Biochemist: The target is LolA, a bacterial lipoprotein carrier: MRAVIFLVILIGSLWAEGEFTEKRYIYALDKTTVFKGSITITKGATIVRYTSPEKKTLIQSGKTLTVEDADTNTSQVIDLSKQIDMSLYFSFMRSIYNQDFSGLETYFEVTREGETYHLLPKSEAKRAIKKMDITMRNGEMHRMTIYFTNQDVIEIETL

The starting minibinder is: QINIDFEAKRDDDGNLVLTAKVESDDGVRYYRETYPLPDDDDDDDDFDDDDLYGYRFNYFFYFIQKYFPRR

Structure prediction before any mutation:
Amino acid sequence: MRAVIFLVILIGSLWAEGEFTEKRYIYALDKTTVFKGSITITKGATIVRYTSPEKKTLIQSGKTLTVEDADTNTSQVIDLSKQIDMSLYFSFMRSIYNQDFSGLETYFEVTREGETYHLLPKSEAKRAIKKMDITMRNGEMHRMTIYFTNQDVIEIETL
Amino acid sequence: QINIDFEAKRDDDGNLVLTAKVESDDGVRYYRETYPLPDDDDDDDDFDDDDLYGYRFNYFFYFIQKYFPRR
Repeated sequence: MRAVIFLVILIGSLWAEGEFTEKRYIYALDKTTVFKGSITITKGATIVRYTSPEKKTLIQSGKTLTVEDADTNTSQVIDLSKQIDMSLYFSFMRSIYNQDFSGLETYFEVTREGETYHLLPKSEAKRAIKKMDITMRNGEMHRMTIYFTNQDVIEIETL
Repeated sequence: QINIDFEAKRDDDGNLVLTAKVESDDGVRYYRETYPLPDDDDDDDDFDDDDLYGYRFNYFFYFIQKYFPRR
């Protein structure tokens, strides 16, 4: 009982975390760029720490995105209030990592086949996203693939 | 502290033109990248604004990774 209480206290601000490989295929360049890092999701923030190709930390909270460079100890705060698609992307990531797809059903028709979720866009999401596939493993996100209408592809795979 | 305005357009030659207007306390900076689309060169293709919308997303992320913040 005491160990369970301590674990709950220690996780109280942490919603999700994990290491990942992220592949971004850019159709116009016919090029795939590979990023590696870790993600930490708390109640108030989504923190993405890239270690490759460069050590860069992205902190999304509310309508802002803070970009930090660990090597130079510099940062910039970017206003996302006019970048609704970026804000939605971080919102989707938070929902998926927390295994809470209810927030996604506003923008996607969600169907399940075994451990894979197929998300077909509806409404405004159809402008940018062709489909999205999410594979779970042991109840946790293992792979997410986003197919864009411009034929770009983003694949995130957890370690 | 900064505002970034991304725009994706197709020029008269059929190229994809991606621009970023970055406004900060230090002023305004413009970034532009032009790519030939890897599809065919037929300008009759039904390539509309919805097709360009996805480029804004990946360009924004790639731009942030490439240019912000730097030594």

How does it sit?

Structural biologist: All structures and binding outcomes here are computed predictions, with nothing measured. The binder's first strand pairs with LolA's Val77 and Asp79. Its helix lays Phe57, Phe60, Phe61 and Ile64 against a largely hydrophobic surface, and the following loop reaches LolA's Val67 and Gln76.

Biochemist: What does Q1W+G54H do?

Structural biologist: It ranks far worse, with no reliable pose. The binder's terminal Gln1 and helical Gly54 only graze LolA's Val77 and Asn150, respectively. Either bulky replacement might crowd the interface.

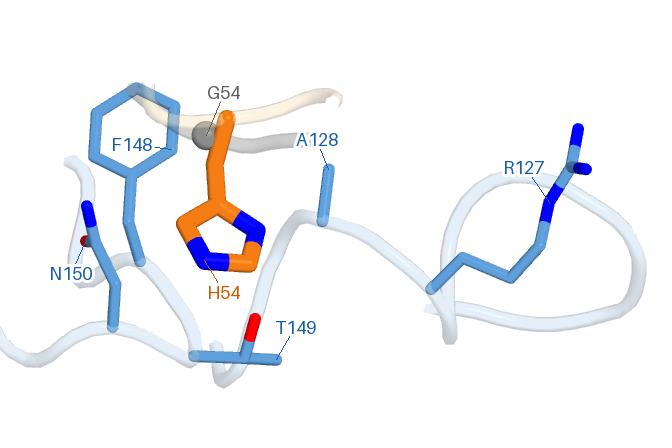
G54H near LolA's Ala128, Phe148 and Asn150, with the old side chain gray, the new orange and target residues blue. These views use one predicted model apiece and draw its polar contacts as dashes; the text counts only contacts that most of the models share.

Biochemist: And P38R+Q65E?

Structural biologist: This ranks worse and cannot be placed confidently. The binder's loop Pro38 originally rests on LolA's Tyr27 and Ala28, and its helical Gln65 on Phe35 and Tyr50. Charges may suit those contacts poorly.

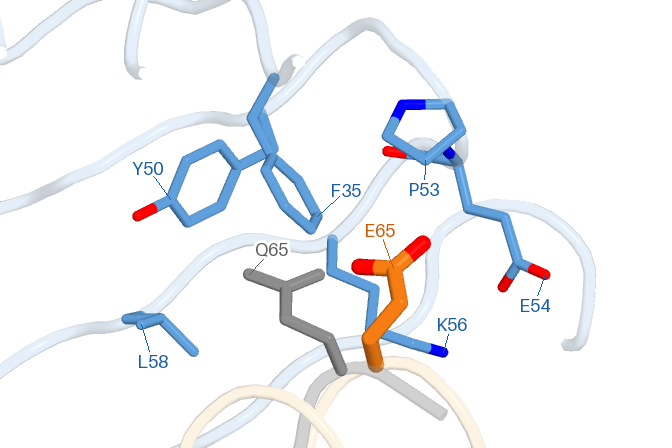
Q65E near LolA's Phe35, Tyr50 and Lys56.

Biochemist: What about F61L+Q65H?

Structural biologist: It ranks worse, its pose uncertain. The binder's Phe61 normally meets LolA's Arg24, Tyr50 and Leu58. Leucine may cover less of that surface, though histidine could also disturb the binder's fit at 65.

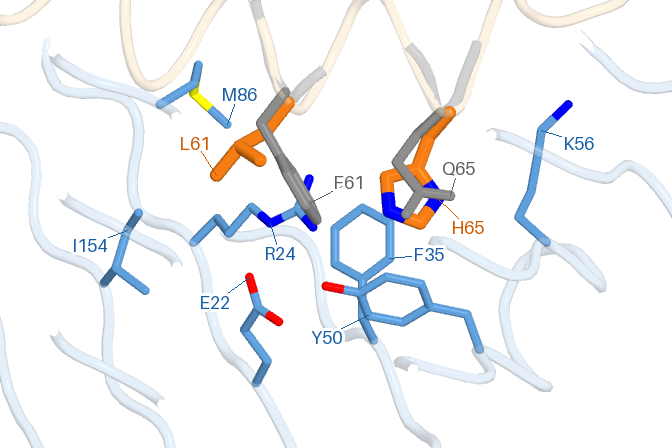
F61L+Q65H near LolA's Arg24, Phe35 and Tyr50.

Biochemist: How does F60M+R71T fare?

Structural biologist: It ranks about the same. The binder's Met60 keeps LolA's Met86 but gives up Leu80 and Gln83, suggesting the ring is dispensable. The tail swap removes only a glancing contact with LolA's Thr72.

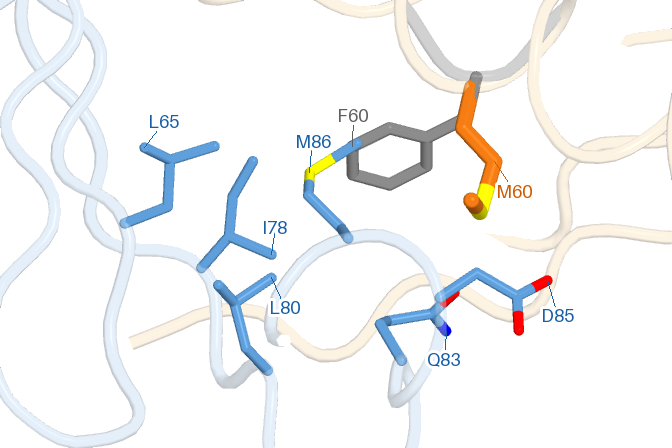
F60M near LolA's Leu80, Gln83 and Met86.

Biochemist: And D50K+Y53F, in the helix?

Structural biologist: That design ranks worse. The binder's Lys50 still touches LolA's Arg127, but like charges replace a salt bridge. Its Phe53 keeps LolA's Ala128 and loses Arg127. Either change could matter.

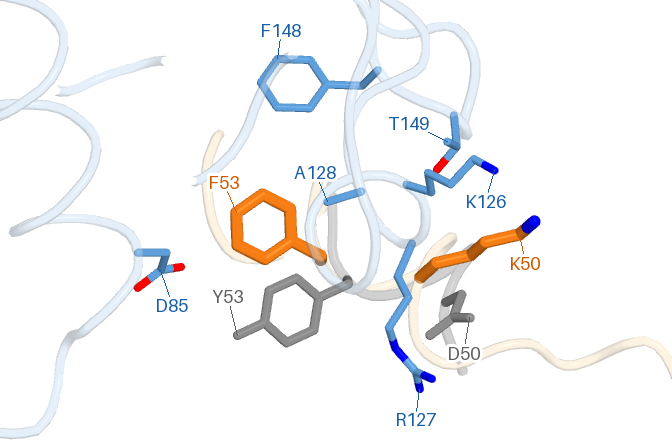
D50K+Y53F near LolA's Arg127 and Ala128.

Biochemist: What about G54S+F60M?

Structural biologist: It ranks better and becomes the reference. Unlike glycine, the binder's Ser54 hydrogen-bonds to LolA's Thr149 and Ala128 backbone, nestling against Phe148 and Asn150. The binder's Met60 again keeps only LolA's Met86. F60M's earlier neutral pairing points toward the small hydroxyl, though serine is not tested alone.

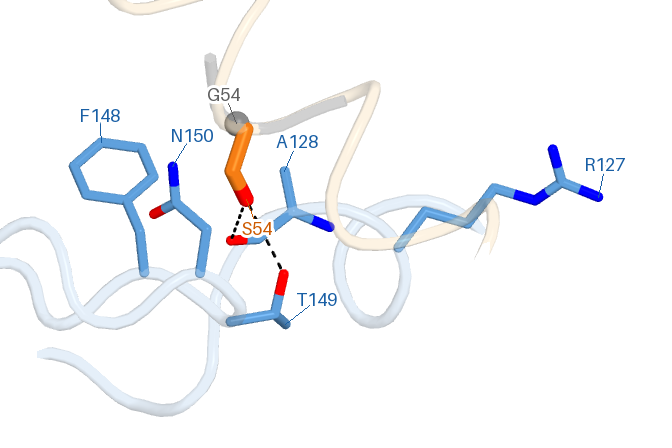
G54S near LolA's Ala128, Phe148, Thr149 and Asn150.

Biochemist: What happens with R56K+N58P?

Structural biologist: It ranks far worse, without a dependable pose. In the reference, the binder's Arg56 pairs with LolA's Asp85, and its Asn58 hydrogen-bonds to Asp152. Proline cannot donate that bond and may distort the helix, while lysine shortens the charged reach.

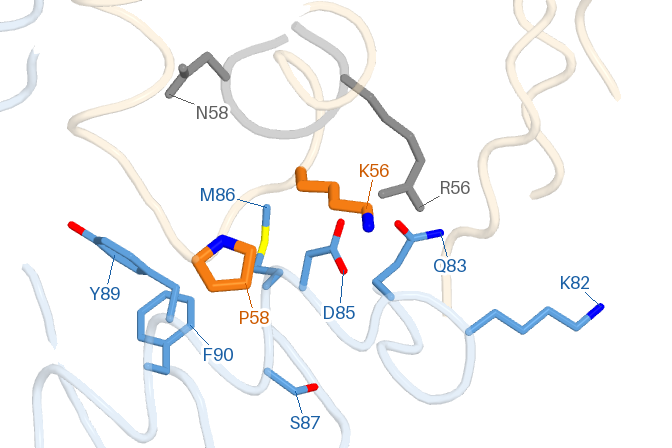
R56K+N58P laid onto the reference pose, near LolA's Asp85 and Tyr89.

Biochemist: And Q1E+R70L, at the ends?

Structural biologist: The ranking hardly moves. The binder's Glu1 slips away from LolA's Asp79, perhaps through repulsion. Its Leu70 trades a salt bridge to LolA's Glu54 for packing and a backbone hydrogen bond with Gln76.

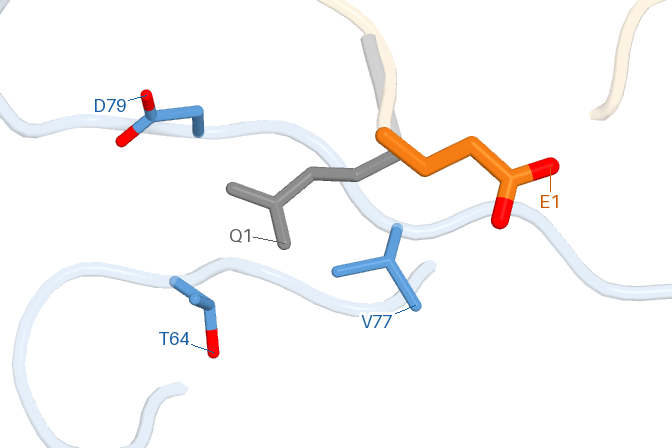
Q1E near LolA's Val77 and Asp79.

Biochemist: How about F61M+K66L?

Structural biologist: It ranks level with the reference. The binder's Met61 retains LolA's Arg24 and adds Tyr89, while its Leu66 goes from brushing Lys56 to resting on Phe35. These plausible hydrophobic contacts bring no net gain.

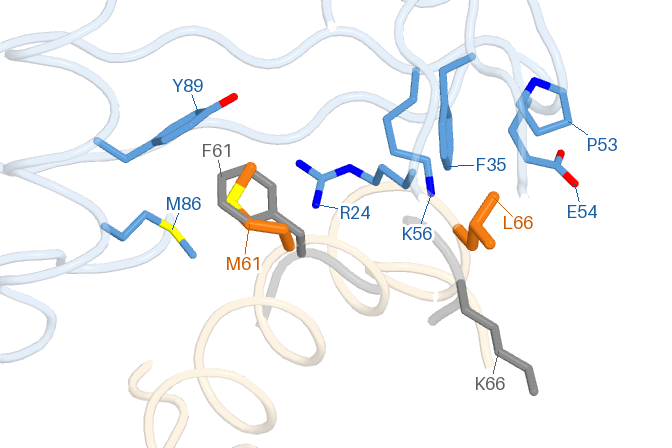
F61M+K66L near LolA's Arg24, Phe35 and Tyr89.

Biochemist: And I4F+D5M, in the first strand?

Structural biologist: This ranks far worse. The binder's Phe4 keeps LolA's Ile78, but its Met5 loses aspartate's faint contacts with Lys82 and Gln83. The backbone bond between binder Ile2 and target Asp79 disappears, suggesting disturbed strand pairing.

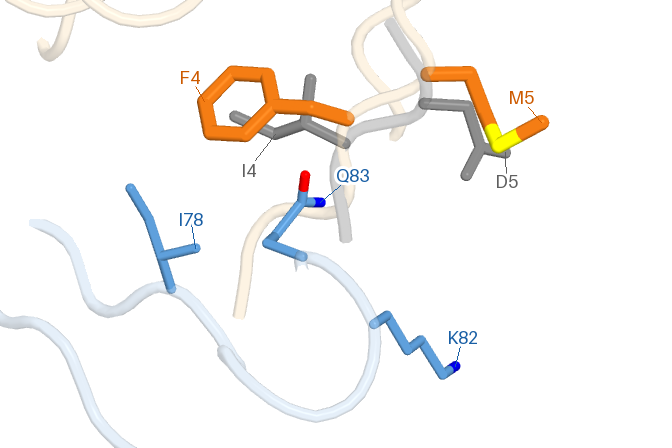
I4F+D5M near LolA's Ile78, Lys82 and Gln83.

Biochemist: What does R56K+F57Y do?

Structural biologist: It ranks worse. The binder's Lys56 fails to keep the salt bridge to LolA's Asp85, and its Tyr57 loses Tyr89 while retaining Asp85 and Phe148. The shorter cation or the added hydroxyl could be responsible.

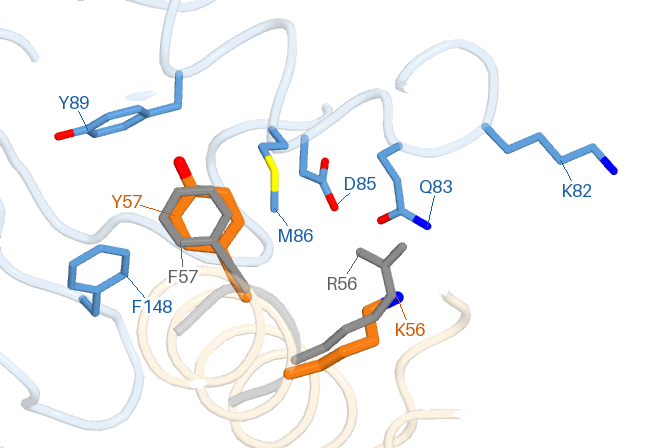
R56K+F57Y near LolA's Asp85, Tyr89 and Phe148.

Biochemist: And D5W+Y53W?

Structural biologist: That pair ranks far worse. The binder's Trp5 only skims LolA's Lys82 and Gln83, as aspartate does. Its Trp53 shifts toward LolA's Asp85 and loses tyrosine's hydrogen bond to Arg127, a possible contributor.

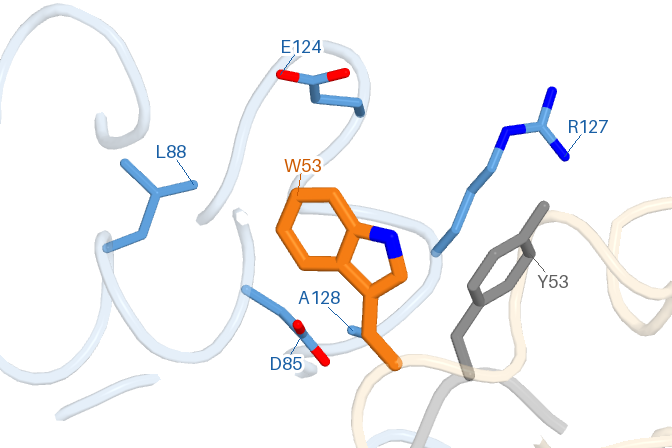
Y53W near LolA's Asp85, Arg127 and Ala128.

Biochemist: What about I4Q+Y35K?

Structural biologist: It ranks far worse, and no convincing pose emerges. The binder's strand residues Ile4 and Tyr35 normally lean on LolA's Ile78 and Leu29, respectively. Polar replacements may weaken that packing or the binder's own sheet.

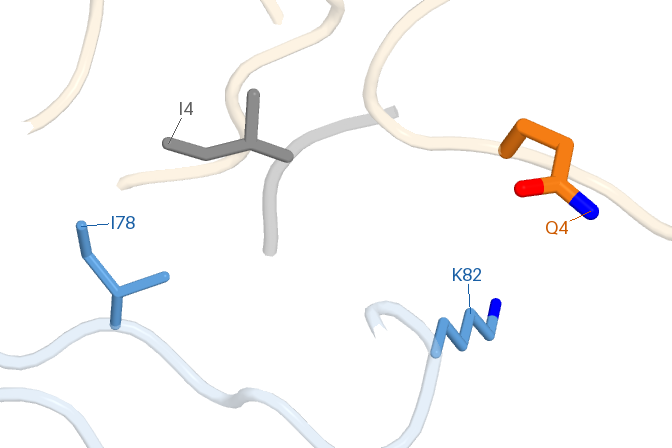
I4Q laid onto the reference pose, near LolA's Ile78 and Lys82.

Biochemist: And F68Q+R70N, in the tail?

Structural biologist: The ranking is essentially unchanged. The binder's Gln68 exchanges contacts with LolA's Lys56, Gln76 and Ile78 for a hydrogen bond to Asp69. Its Asn70 drops the bridge to LolA's Glu54. This loop seems adaptable.

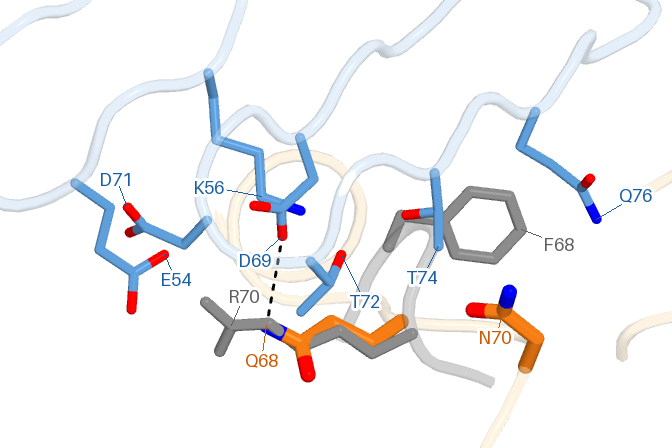
F68Q+R70N near LolA's Glu54, Asp69 and Gln76.

Biochemist: How does Q1M+S24D fare?

Structural biologist: It ranks better, making it the new reference. The binder's Met1 keeps LolA's Val77 and Asp79 and adds Thr64, plausibly extending nonpolar packing. Position 24, in the binder's second strand, has no lasting target contact either way, but could contribute indirectly.

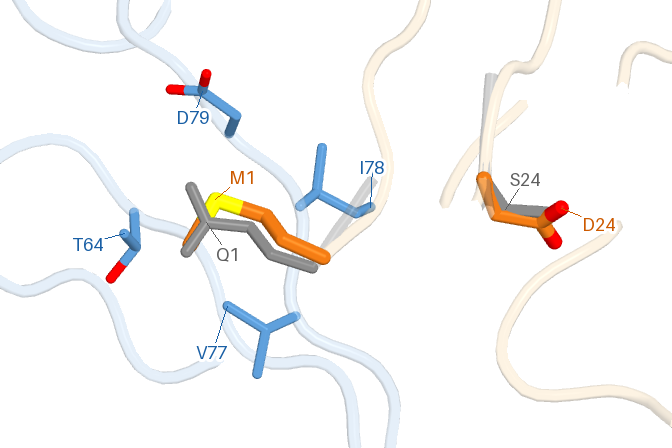
Q1M+S24D, with LolA's Thr64, Val77 and Asp79.

Biochemist: And L37A+F57W?

Structural biologist: This design ranks far worse. The binder's Ala37 loses a slight loop contact with LolA's Ala28. Its Trp57 meets LolA's Asp85, Tyr89 and Phe148, just as phenylalanine does. Packing loosens elsewhere, but the contacts do not explain so large a drop.

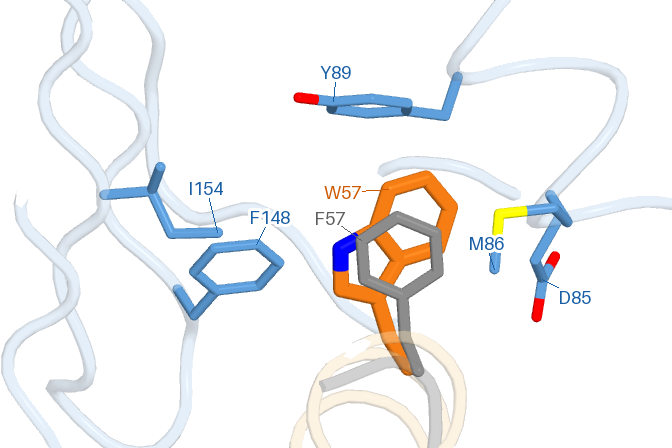
F57W near LolA's Asp85, Tyr89 and Phe148.

Biochemist: What about M60K+R71Q?

Structural biologist: It ranks better and takes over as the reference. The binder's Lys60 preserves contact with LolA's Met86, adding a hydrogen bond to Gln83 and a salt bridge to Asp85, both of which the binder's Arg56 relinquishes. Lysine's hydrocarbon stem and charged tip seem suited to this mixed surface. However, the binder's Gln71 newly brushes LolA's Thr72 and Thr74, so the credit remains unresolved.

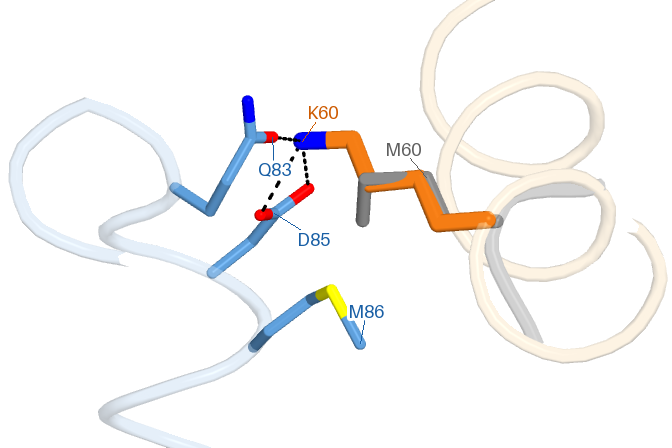
M60K near LolA's Gln83, Asp85 and Met86.

Biochemist: And D50E+F68L?

Structural biologist: It ranks about the same. Binder position 50 now only grazes LolA's Arg127 and Thr149, with either acid. The binder's Leu68 loses LolA's Val67 and Gln76 but keeps Ile78 and the backbone bond to Lys56, which may suffice.

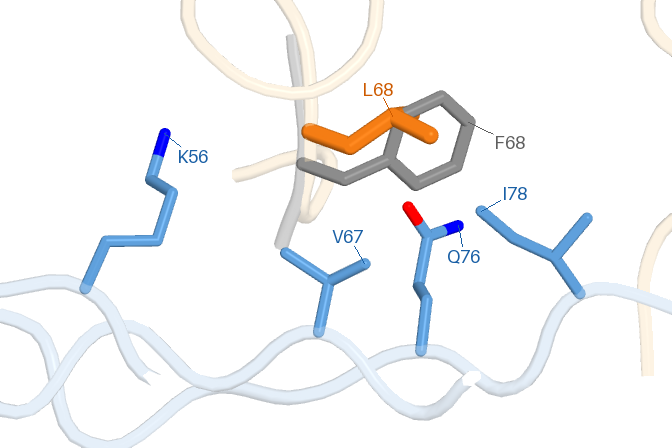
F68L near LolA's Lys56, Val67, Gln76 and Ile78.

Biochemist: What does D49E+D50E do?

Structural biologist: The ranking holds steady. Both swaps preserve charge in the binder's helix. Position 49 stays clear of LolA and 50 remains marginal, so the extra length apparently offers little.

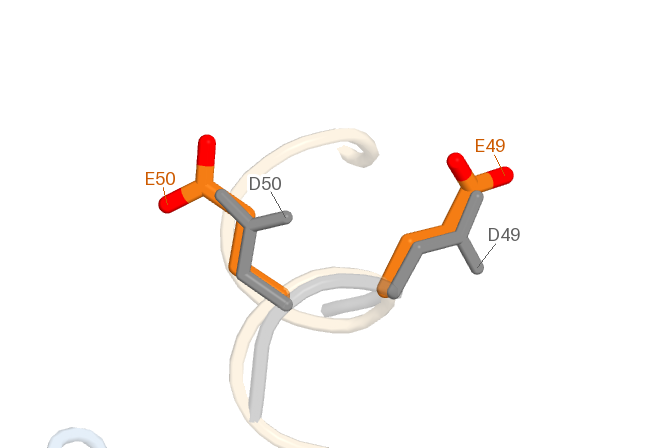
D49E+D50E, with no target residue close enough to draw.

Biochemist: Which design comes out best overall?

Structural biologist: The one carrying Q1M+S24D+G54S+F60K+R71Q, which ranks far better than the start and has a confidently predicted interface: MINIDFEAKRDDDGNLVLTAKVEDDDGVRYYRETYPLPDDDDDDDDFDDDDLYSYRFNYKFYFIQKYFPRQ

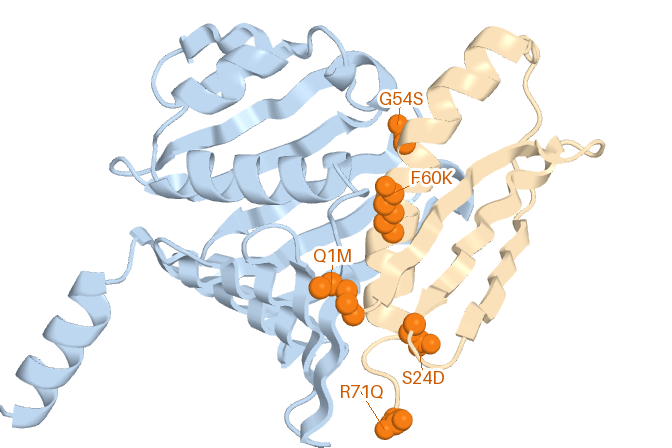
The final complex, with LolA pale blue, the binder pale orange and changed side chains as orange spheres.

Biochemist: So what does LolA want from a binder?

Structural biologist: The predictions favor an intact edge strand, with the binder's Ile2 and Ile4 against LolA's Ile78 and methionine at the tip. In the binder's helix, they favor hydrophobic Phe57, Phe61 and Ile64 against LolA's Ile78, Met86, Tyr89 and Phe148, though methionine also appears acceptable at 61.

Around that core, they favor matched polar groups on the binder: Tyr53 for LolA's Arg127, small Ser54 for Ala128 and Thr149, Asn58 for Asp152, and Lys60 for Gln83 and Asp85. The binder's tail is more forgiving.

Since swaps come in pairs, the cautions are tentative. On the binder, avoid bulky rings at 53 or 57 beyond those already there, added bulk at 54, proline at 58, a positive charge at 50, and replacing Ile4 or Gln65.